Mutating a nanobody against a bacterial amidase

The starting design is a 119-residue nanobody that lies against several loops and strand residues of an N-acetylmuramoyl-L-alanine amidase from a Gammaproteobacteria bacterium. All structures and binding effects described here come from calculation, not experiment.

Target sequence: MRLGEVRFALVHHDACADTGFHYRITASGKTEACASESERVGRAHCIEIALEGDFSGRPPDDPQLKGLRALLLTLKQRYPRIAIGGHRQVRGEKTTCPGRRFPLRELLDWSRSGLLAERDAALEADVERQYRPPN

Starting nanobody: QVQLVESGGGLVQAGGTLKLSCAASGSTSSIKYMAWYRQAPGKQRELVASINSQGNTSYADSVKGRFTISKDNAENTLYLRMNSLKPEDTAVYYCKAVAIDGDDRYAYWGQGTQVTVSS

In silico complex, binder last:
Amino acid sequence: MRLGEVRFALVHHDACADTGFHYRITASGKTEACASESERVGRAHCIEIALEGDFSGRPPDDPQLKGLRALLLTLKQRYPRIAIGGHRQVRGEKTTCPGRRFPLRELLDWSRSGLLAERDAALEADVERQYRPPN
Amino acid sequence: QVQLVESGGGLVQAGGTLKLSCAASGSTSSIKYMAWYRQAPGKQRELVASINSQGNTSYADSVKGRFTISKDNAENTLYLRMNSLKPEDTAVYYCKAVAIDGDDRYAYWGQGTQVTVSS
């Protein structure tokens, strides 16, 4: 089963119930490859990234966020148009994943330059086109 | 159309060993990712270890060096060998499978097996 063209990197907490993961960022900030980027283990066109932990009541520690940012930079170099987002931003999926205290806005701001700000807006549009639940 | 049944849990002394099994049945050829999760009383469920269809593995920091995930493809059975068990490992352990069939994604869960590690 092939992932298709890589268009999104989607961030989850690792207890997320409905997907497998290509990468897992451990609590200490290490990145572990869990599947080839050519394989679908979740949503089509998505690299599924898990962070070890529960972020409903507290944010990730700095080493873990540093590990996540390092992975995302690598993915941006490999896939220059990749859009970065959190699971709760996927249209039609009712979830708090990666967690209410996960600093998603700060992560997206970090990922932006002038060019990346345009890509962040395209992420929301592309995620909505990828998944639309029945009315 | 995948059923997952865990077994091998029980009561064990700290420092002991257990081997958990998760037998998968049904449309198992579509499974691309399997994992063990655990949930201790009063805590959120957490990912313990995972394995993909190509045998790549991942482990939570708290279990590295002590736990080993493996899969027997002929028997469609996922294993978790747990060595050097600690009271902190006490939890219900769940098996998860993610299947990809065409454009559809399905997640399946077992009902869990209790592991209790006494001090």

Numbering runs sequentially along each chain rather than by an antibody scheme. The binder's CDR3 loop covers target residues 16 to 20 and reaches Met1, Arg40, Gly42 and Arg43. CDR2 follows the target from Glu32 to Glu39, and Tyr33 of CDR1 rests on target Gly20 and Phe21. The framework also takes part, with binder Tyr37 and Leu47 meeting target Asp14. Each round mutates the parent sequence, the best design so far, and is judged against it.

Round 1 changes serine 53 to histidine in CDR2, where the serine only grazes target Glu39. Predicted binding is essentially unchanged, and the parent sequence stays. The histidine lies against Glu39 and hydrogen bonds to it, but a bond made near solvent may do little more than replace one with water.

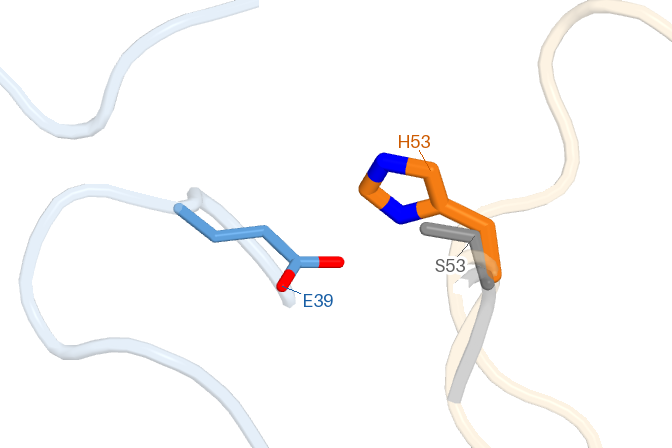
Serine 53 to histidine beside target Glu39, with the old side chain gray, the new one orange and target residues blue. Here and below, any dashes link polar atoms that lie close in one sampled model; only those that persist from model to model count as bonds in the text.

Round 2 takes alanine 107, which rests against target Asp18 from CDR3, to phenylalanine. The predicted effect is strongly negative. The calculation cannot place this variant reliably on the target, perhaps because an aromatic ring is too large for the space beside Asp18.

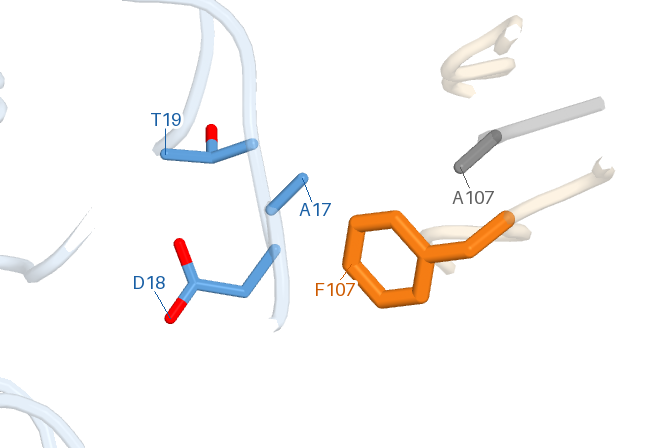
Alanine 107 to phenylalanine, with target Ala17, Asp18 and Thr19.

In round 3 the mutation is serine 50 to proline, at a CDR2 position that brushes target Cys34. It ranks far lower, and no dependable binding mode emerges. So light a contact hardly explains this. Proline lacks a backbone NH and may disturb the nanobody strand that leads into CDR2.

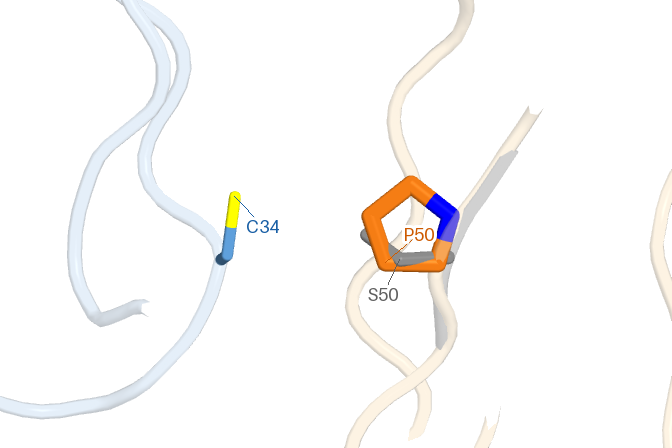
Serine 50 to proline near target Cys34, overlaid on the parent's pose.

Round 4 changes isoleucine 100 to valine. The isoleucine, in CDR3, sits against target Met1 and Arg40. Predicted binding is sharply reduced, and the complex becomes uncertain. Valine is just one carbon smaller, so the extra reach may be needed to meet methionine and the nonpolar part of the arginine.

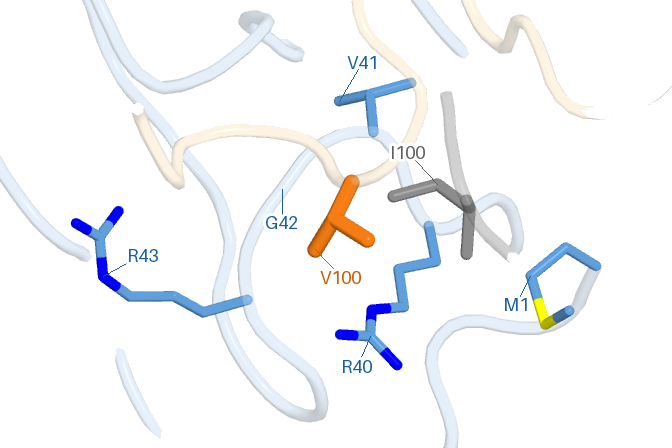
Isoleucine 100 to valine on the parent's pose, with target Met1 and Arg40 to Arg43.

Round 5 turns to serine 58 in CDR2, a hydrogen bond partner of target Glu32, and mutates it to aspartate. The calculation strongly disfavors this and finds no convincing placement. A hydroxyl can donate a hydrogen bond to glutamate, whereas a second carboxylate would probably repel it.

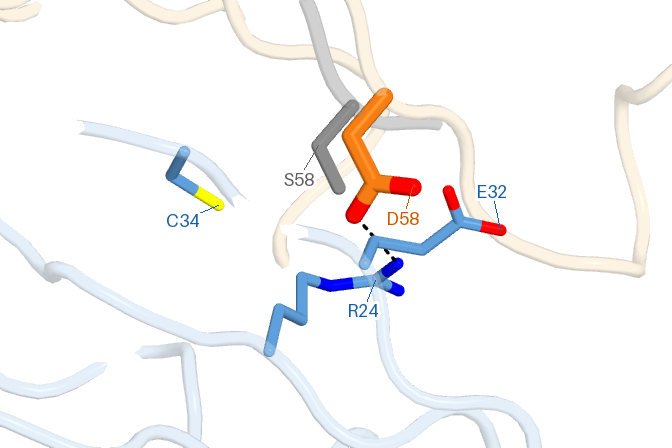
Serine 58 to aspartate, with target Arg24, Glu32 and Cys34.

Round 6 combines serine 58 to glutamate, valine 98 to histidine and arginine 105 to aspartate. Ser58 bonds to target Glu32, and Val98 touches target Thr19. Arg105 forms a salt bridge with target Asp18, hydrogen bonds to its backbone, and lies along Gly42 and the like-charged Arg43. Predicted affinity is much lower, with no trustworthy complex. Both new acids would face target acids, although no single mutation can be blamed.

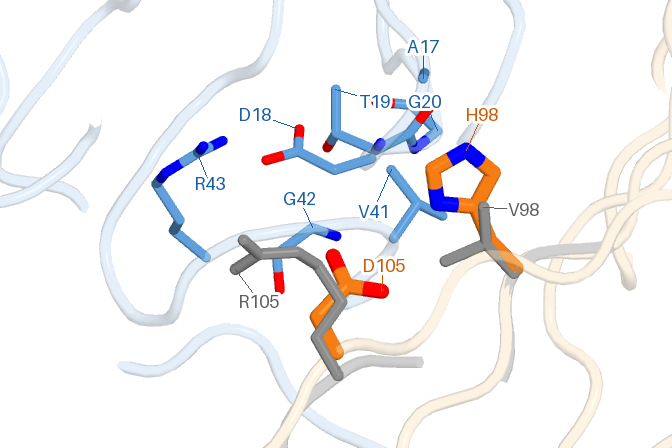
Arginine 105 to aspartate and valine 98 to histidine on the parent's pose, with target Ala17 to Gly20 and Val41 to Arg43.

Round 7 makes the arginine 105 to aspartate mutation alone, at the residue that pairs with target Asp18. The variant ranks far below its parent and has no settled position. Aspartate might seem a good partner for target Arg43, but losing the salt bridge and confronting Asp18 with a like charge apparently matter more.

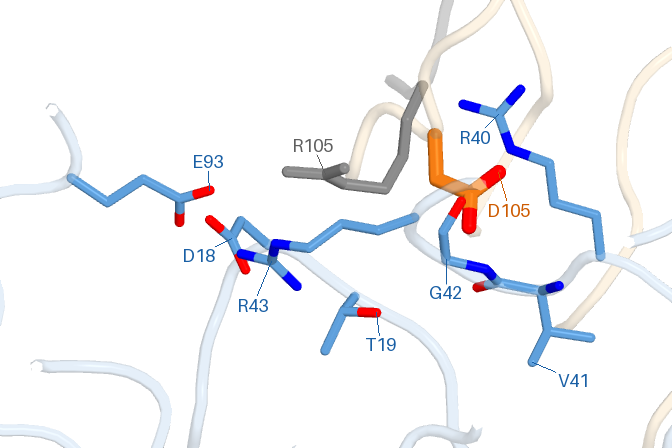
Arginine 105 to aspartate on the parent's pose, with target residues including Asp18, Gly42 and Arg43.

Round 8 brings serine 58 to asparagine, glycine 102 to phenylalanine and arginine 105 to tyrosine. Ser58 and Arg105 engage target Glu32 and Asp18, while Gly102 skims target Met1 and Arg40. The predicted effect is heavily negative, and the binding mode is unresolved. Tyrosine cannot keep the salt bridge, though either companion mutation could also contribute.

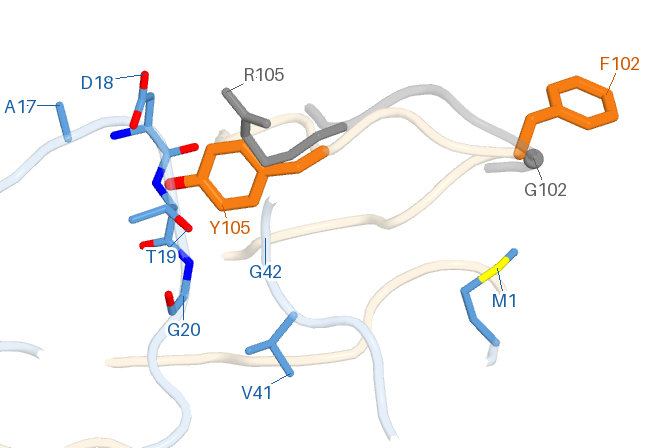
Arginine 105 to tyrosine and glycine 102 to phenylalanine on the parent's pose, with target Met1, Ala17 to Gly20, Val41 and Gly42.

Round 9 changes serine 50 to threonine, serine 58 to aspartate and alanine 107 to threonine, at positions touching target Cys34, Glu32 and Asp18 respectively. Predicted binding is greatly reduced, again without a reliable complex. Asp58 had the same effect alone, so this says little about either threonine.

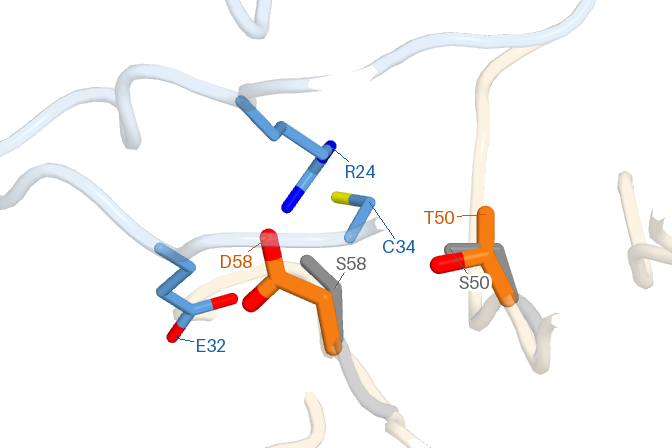
Serine 58 to aspartate and serine 50 to threonine on the parent's pose, with target Arg24, Glu32 and Cys34.

Round 10 joins tyrosine 33 to glutamine, glycine 102 to glutamate and alanine 107 to valine. The tyrosine covers target Gly20 and Phe21, the glycine is at the fringe of Met1 and Arg40, and the alanine meets Asp18. Predicted affinity is higher, and this variant becomes the parent sequence.

Gln33 hydrogen bonds to the target backbone at Phe21 and Cys34, suggesting that an amide suits these exposed peptide groups. Val107 keeps the Asp18 contact, apparently fitting where phenylalanine does not. Glu102 only grazes target Met1, and binder Val98 shifts from target Thr19 to Gly20. The credit cannot be divided among the mutations.

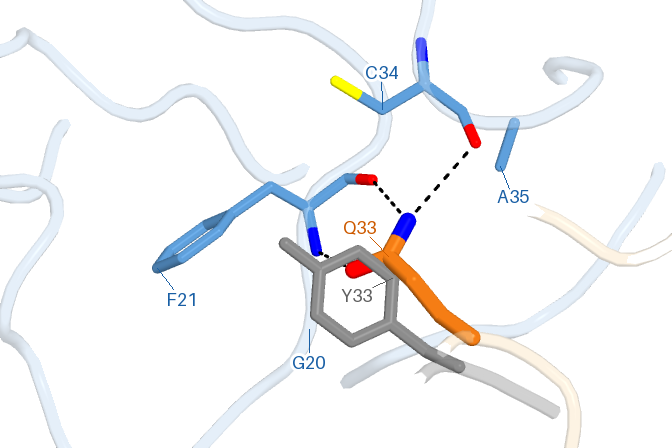
Tyrosine 33 to glutamine, with target Gly20, Phe21, Cys34 and Ala35.

Round 11 shortens glutamine 54 to asparagine in CDR2, where the glutamine has only marginal contact with target Glu39. Predicted binding is improved, so Asn54 is carried forward. It hydrogen bonds to Glu39, although binder Gln33 loses its bond to target Cys34. The shorter, less flexible side chain may present its amide to the carboxylate more easily.

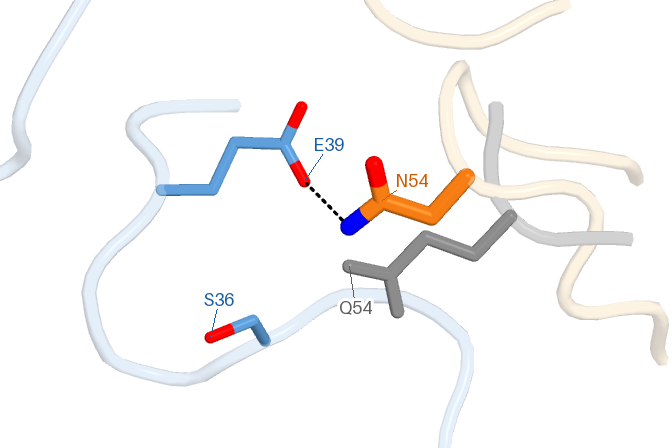
Glutamine 54 to asparagine, with target Ser36 and Glu39.

Round 12 changes lysine 32 to isoleucine, tyrosine 59 to alanine and arginine 105 to valine. The lysine, in CDR1, brushes target Met1, Arg40 and Val41. The tyrosine's backbone bonds to target Arg24 and Glu32, and the arginine holds Asp18 while now also touching Thr19. The combination is strongly disfavored by the calculation.

Ile32 settles against target Val41, but Ala59 retains only faint contact and Val105 reaches just Gly42. Binder Gln33 and Asn56 also pull away from target Gly20 and Cys34. The new nonpolar contact seems a poor exchange for the lost polar ones.

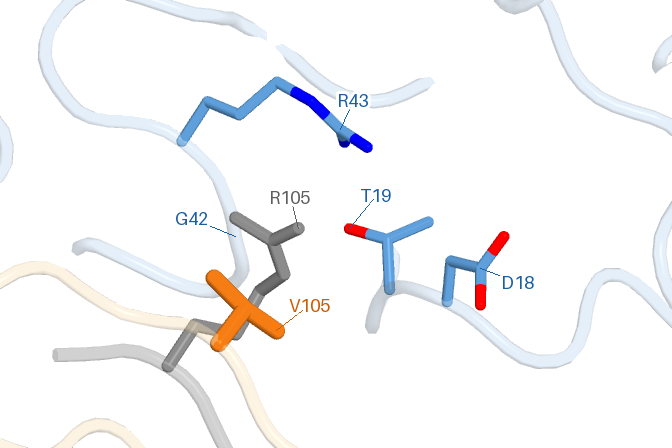
Arginine 105 to valine, with target Asp18, Thr19, Gly42 and Arg43.

Round 13 mutates threonine 57, a CDR2 residue in slight contact with target Ala33, to glutamate. It ranks much lower. The glutamate finds no lasting partner on the target, so the contacts do not explain the drop. Added negative charge near an acidic surface is one possibility.

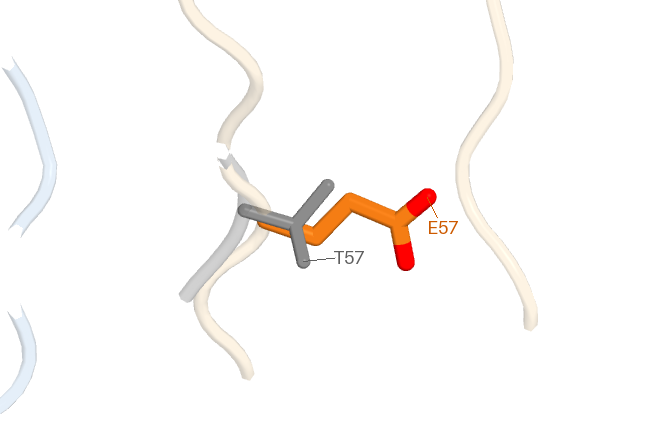
Threonine 57 to glutamate, with no target residue close enough to draw.

In round 14, the mutation is arginine 105 to glutamine, at the salt bridge with target Asp18. Predicted affinity is far lower. Glutamine hydrogen bonds to the target backbone at Asp18 and Arg43 and still touches Gly42. Binder Gln33 regains its bond to target Cys34 but leaves Gly20, and binder Asn56 leaves Cys34. Since this polar replacement keeps the backbone bond to Asp18, the missing positive charge is the likeliest cause.

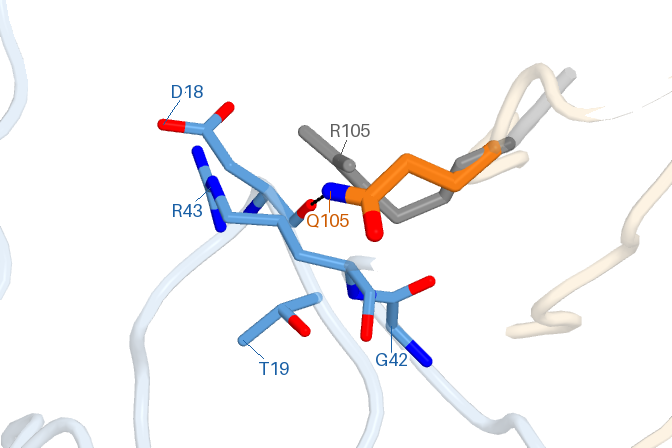
Arginine 105 to glutamine, with target Asp18, Thr19, Gly42 and Arg43.

Round 15 combines serine 58 to asparagine, lysine 96 to histidine and arginine 105 to phenylalanine. The serine bonds to target Glu32, the lysine to the backbone of Cys16 and Thr19, and the arginine to Asp18. Predicted binding falls steeply.

Asn58 preserves the Glu32 bond and touches target Cys34, while His96 moves its hydrogen bond to the backbone of target Ala17. Phe105 lies on target Gly42 and Arg43 but abandons Asp18. Binder Asp103 also loses a salt bridge to target Arg40, and binder Asn56 its Cys34 contact. Removing both positive side chains from this acidic region is plausibly costly, though the effects are not separated.

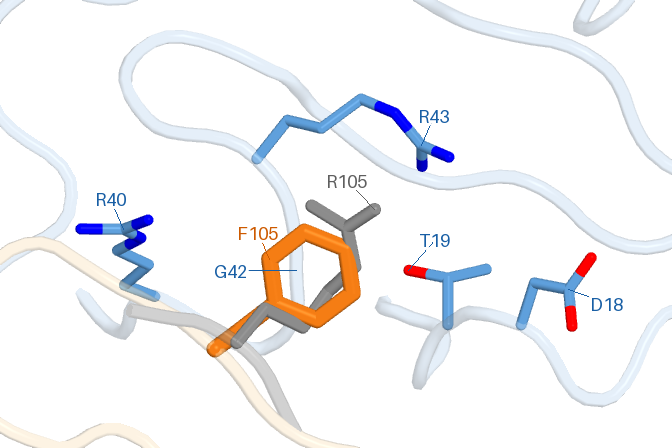
Arginine 105 to phenylalanine, with target Asp18, Thr19, Arg40, Gly42 and Arg43.

Round 16 repeats arginine 105 to aspartate in the current parent sequence, where the arginine still pairs with target Asp18. The predicted effect is again severely negative, and the nanobody cannot be placed with confidence. The mutations adopted since round 7 do not appear to offset the charge reversal.

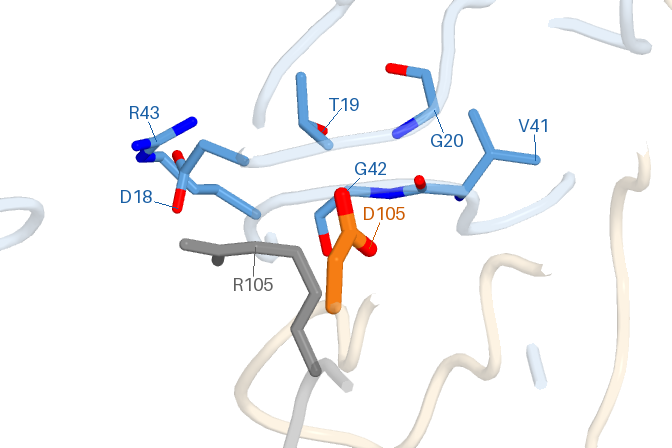
Arginine 105 to aspartate on the parent's pose, with target Asp18 to Gly20 and Val41 to Arg43.

Round 17 changes asparagine 56 to tyrosine in CDR2, where the asparagine leans on target Cys34. This is favored by the calculation and is kept. The tyrosine spreads across target Ala33, Cys34, Ala35 and Ser36, whose small side chains probably leave a shallow platform for a ring. Binder Gln33 recovers its bond to target Cys34 while leaving Gly20, and binder Ser53 loses a bond to target Glu39.

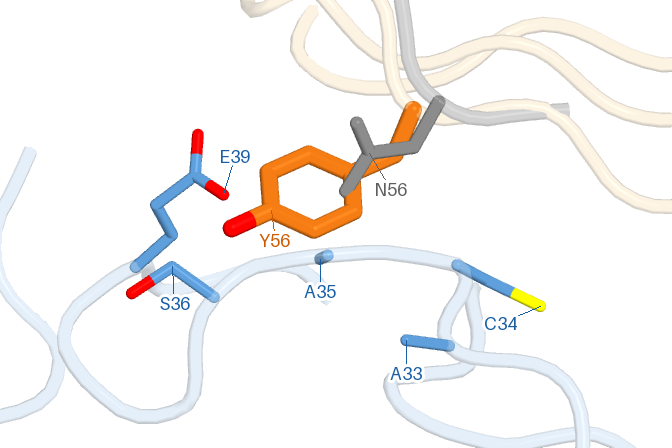
Asparagine 56 to tyrosine, with target Ala33 to Ser36 and Glu39.

This variant is the best overall, carrying Gln33, Asn54, Tyr56, Glu102 and Val107. Its predicted binding is greatly improved over the start, and its interface is modelled with confidence.

Final nanobody: QVQLVESGGGLVQAGGTLKLSCAASGSTSSIKQMAWYRQAPGKQRELVASINSNGYTSYADSVKGRFTISKDNAENTLYLRMNSLKPEDTAVYYCKAVAIDEDDRYVYWGQGTQVTVSS

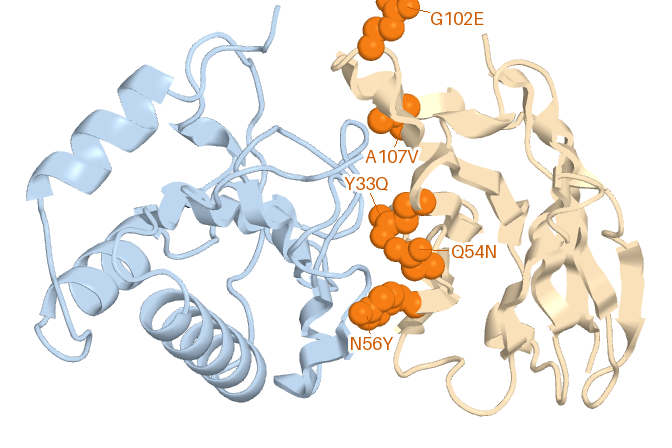
The final complex, with the target pale blue, the binder pale orange and the mutated side chains as orange spheres.

Against this target, the predictions favor a long, positive side chain at binder position 105 to pair with target Asp18. Every variant lacking that arginine ranks far lower. They also favor isoleucine at 100 against target Met1 and Arg40, and a compact residue at 107. Binder Lys96, Tyr37 and Tyr59 keep their hydrogen bonds in the best design, though none is tested alone.

In CDR2, the predictions favor neutral hydrogen bond donors facing the target's glutamates, with serine at 58 for Glu32 and asparagine at 52 and 54 for Glu39. An aromatic ring at 56 suits target Ala33 to Ser36. In CDR1, glutamine at 33 reaches the target backbone, although its support comes from a combined mutation. The choices to avoid, by these calculations, are acids at binder positions 57, 58 and 105, proline at 50, shortening isoleucine 100 to valine, and a bulky ring at 107.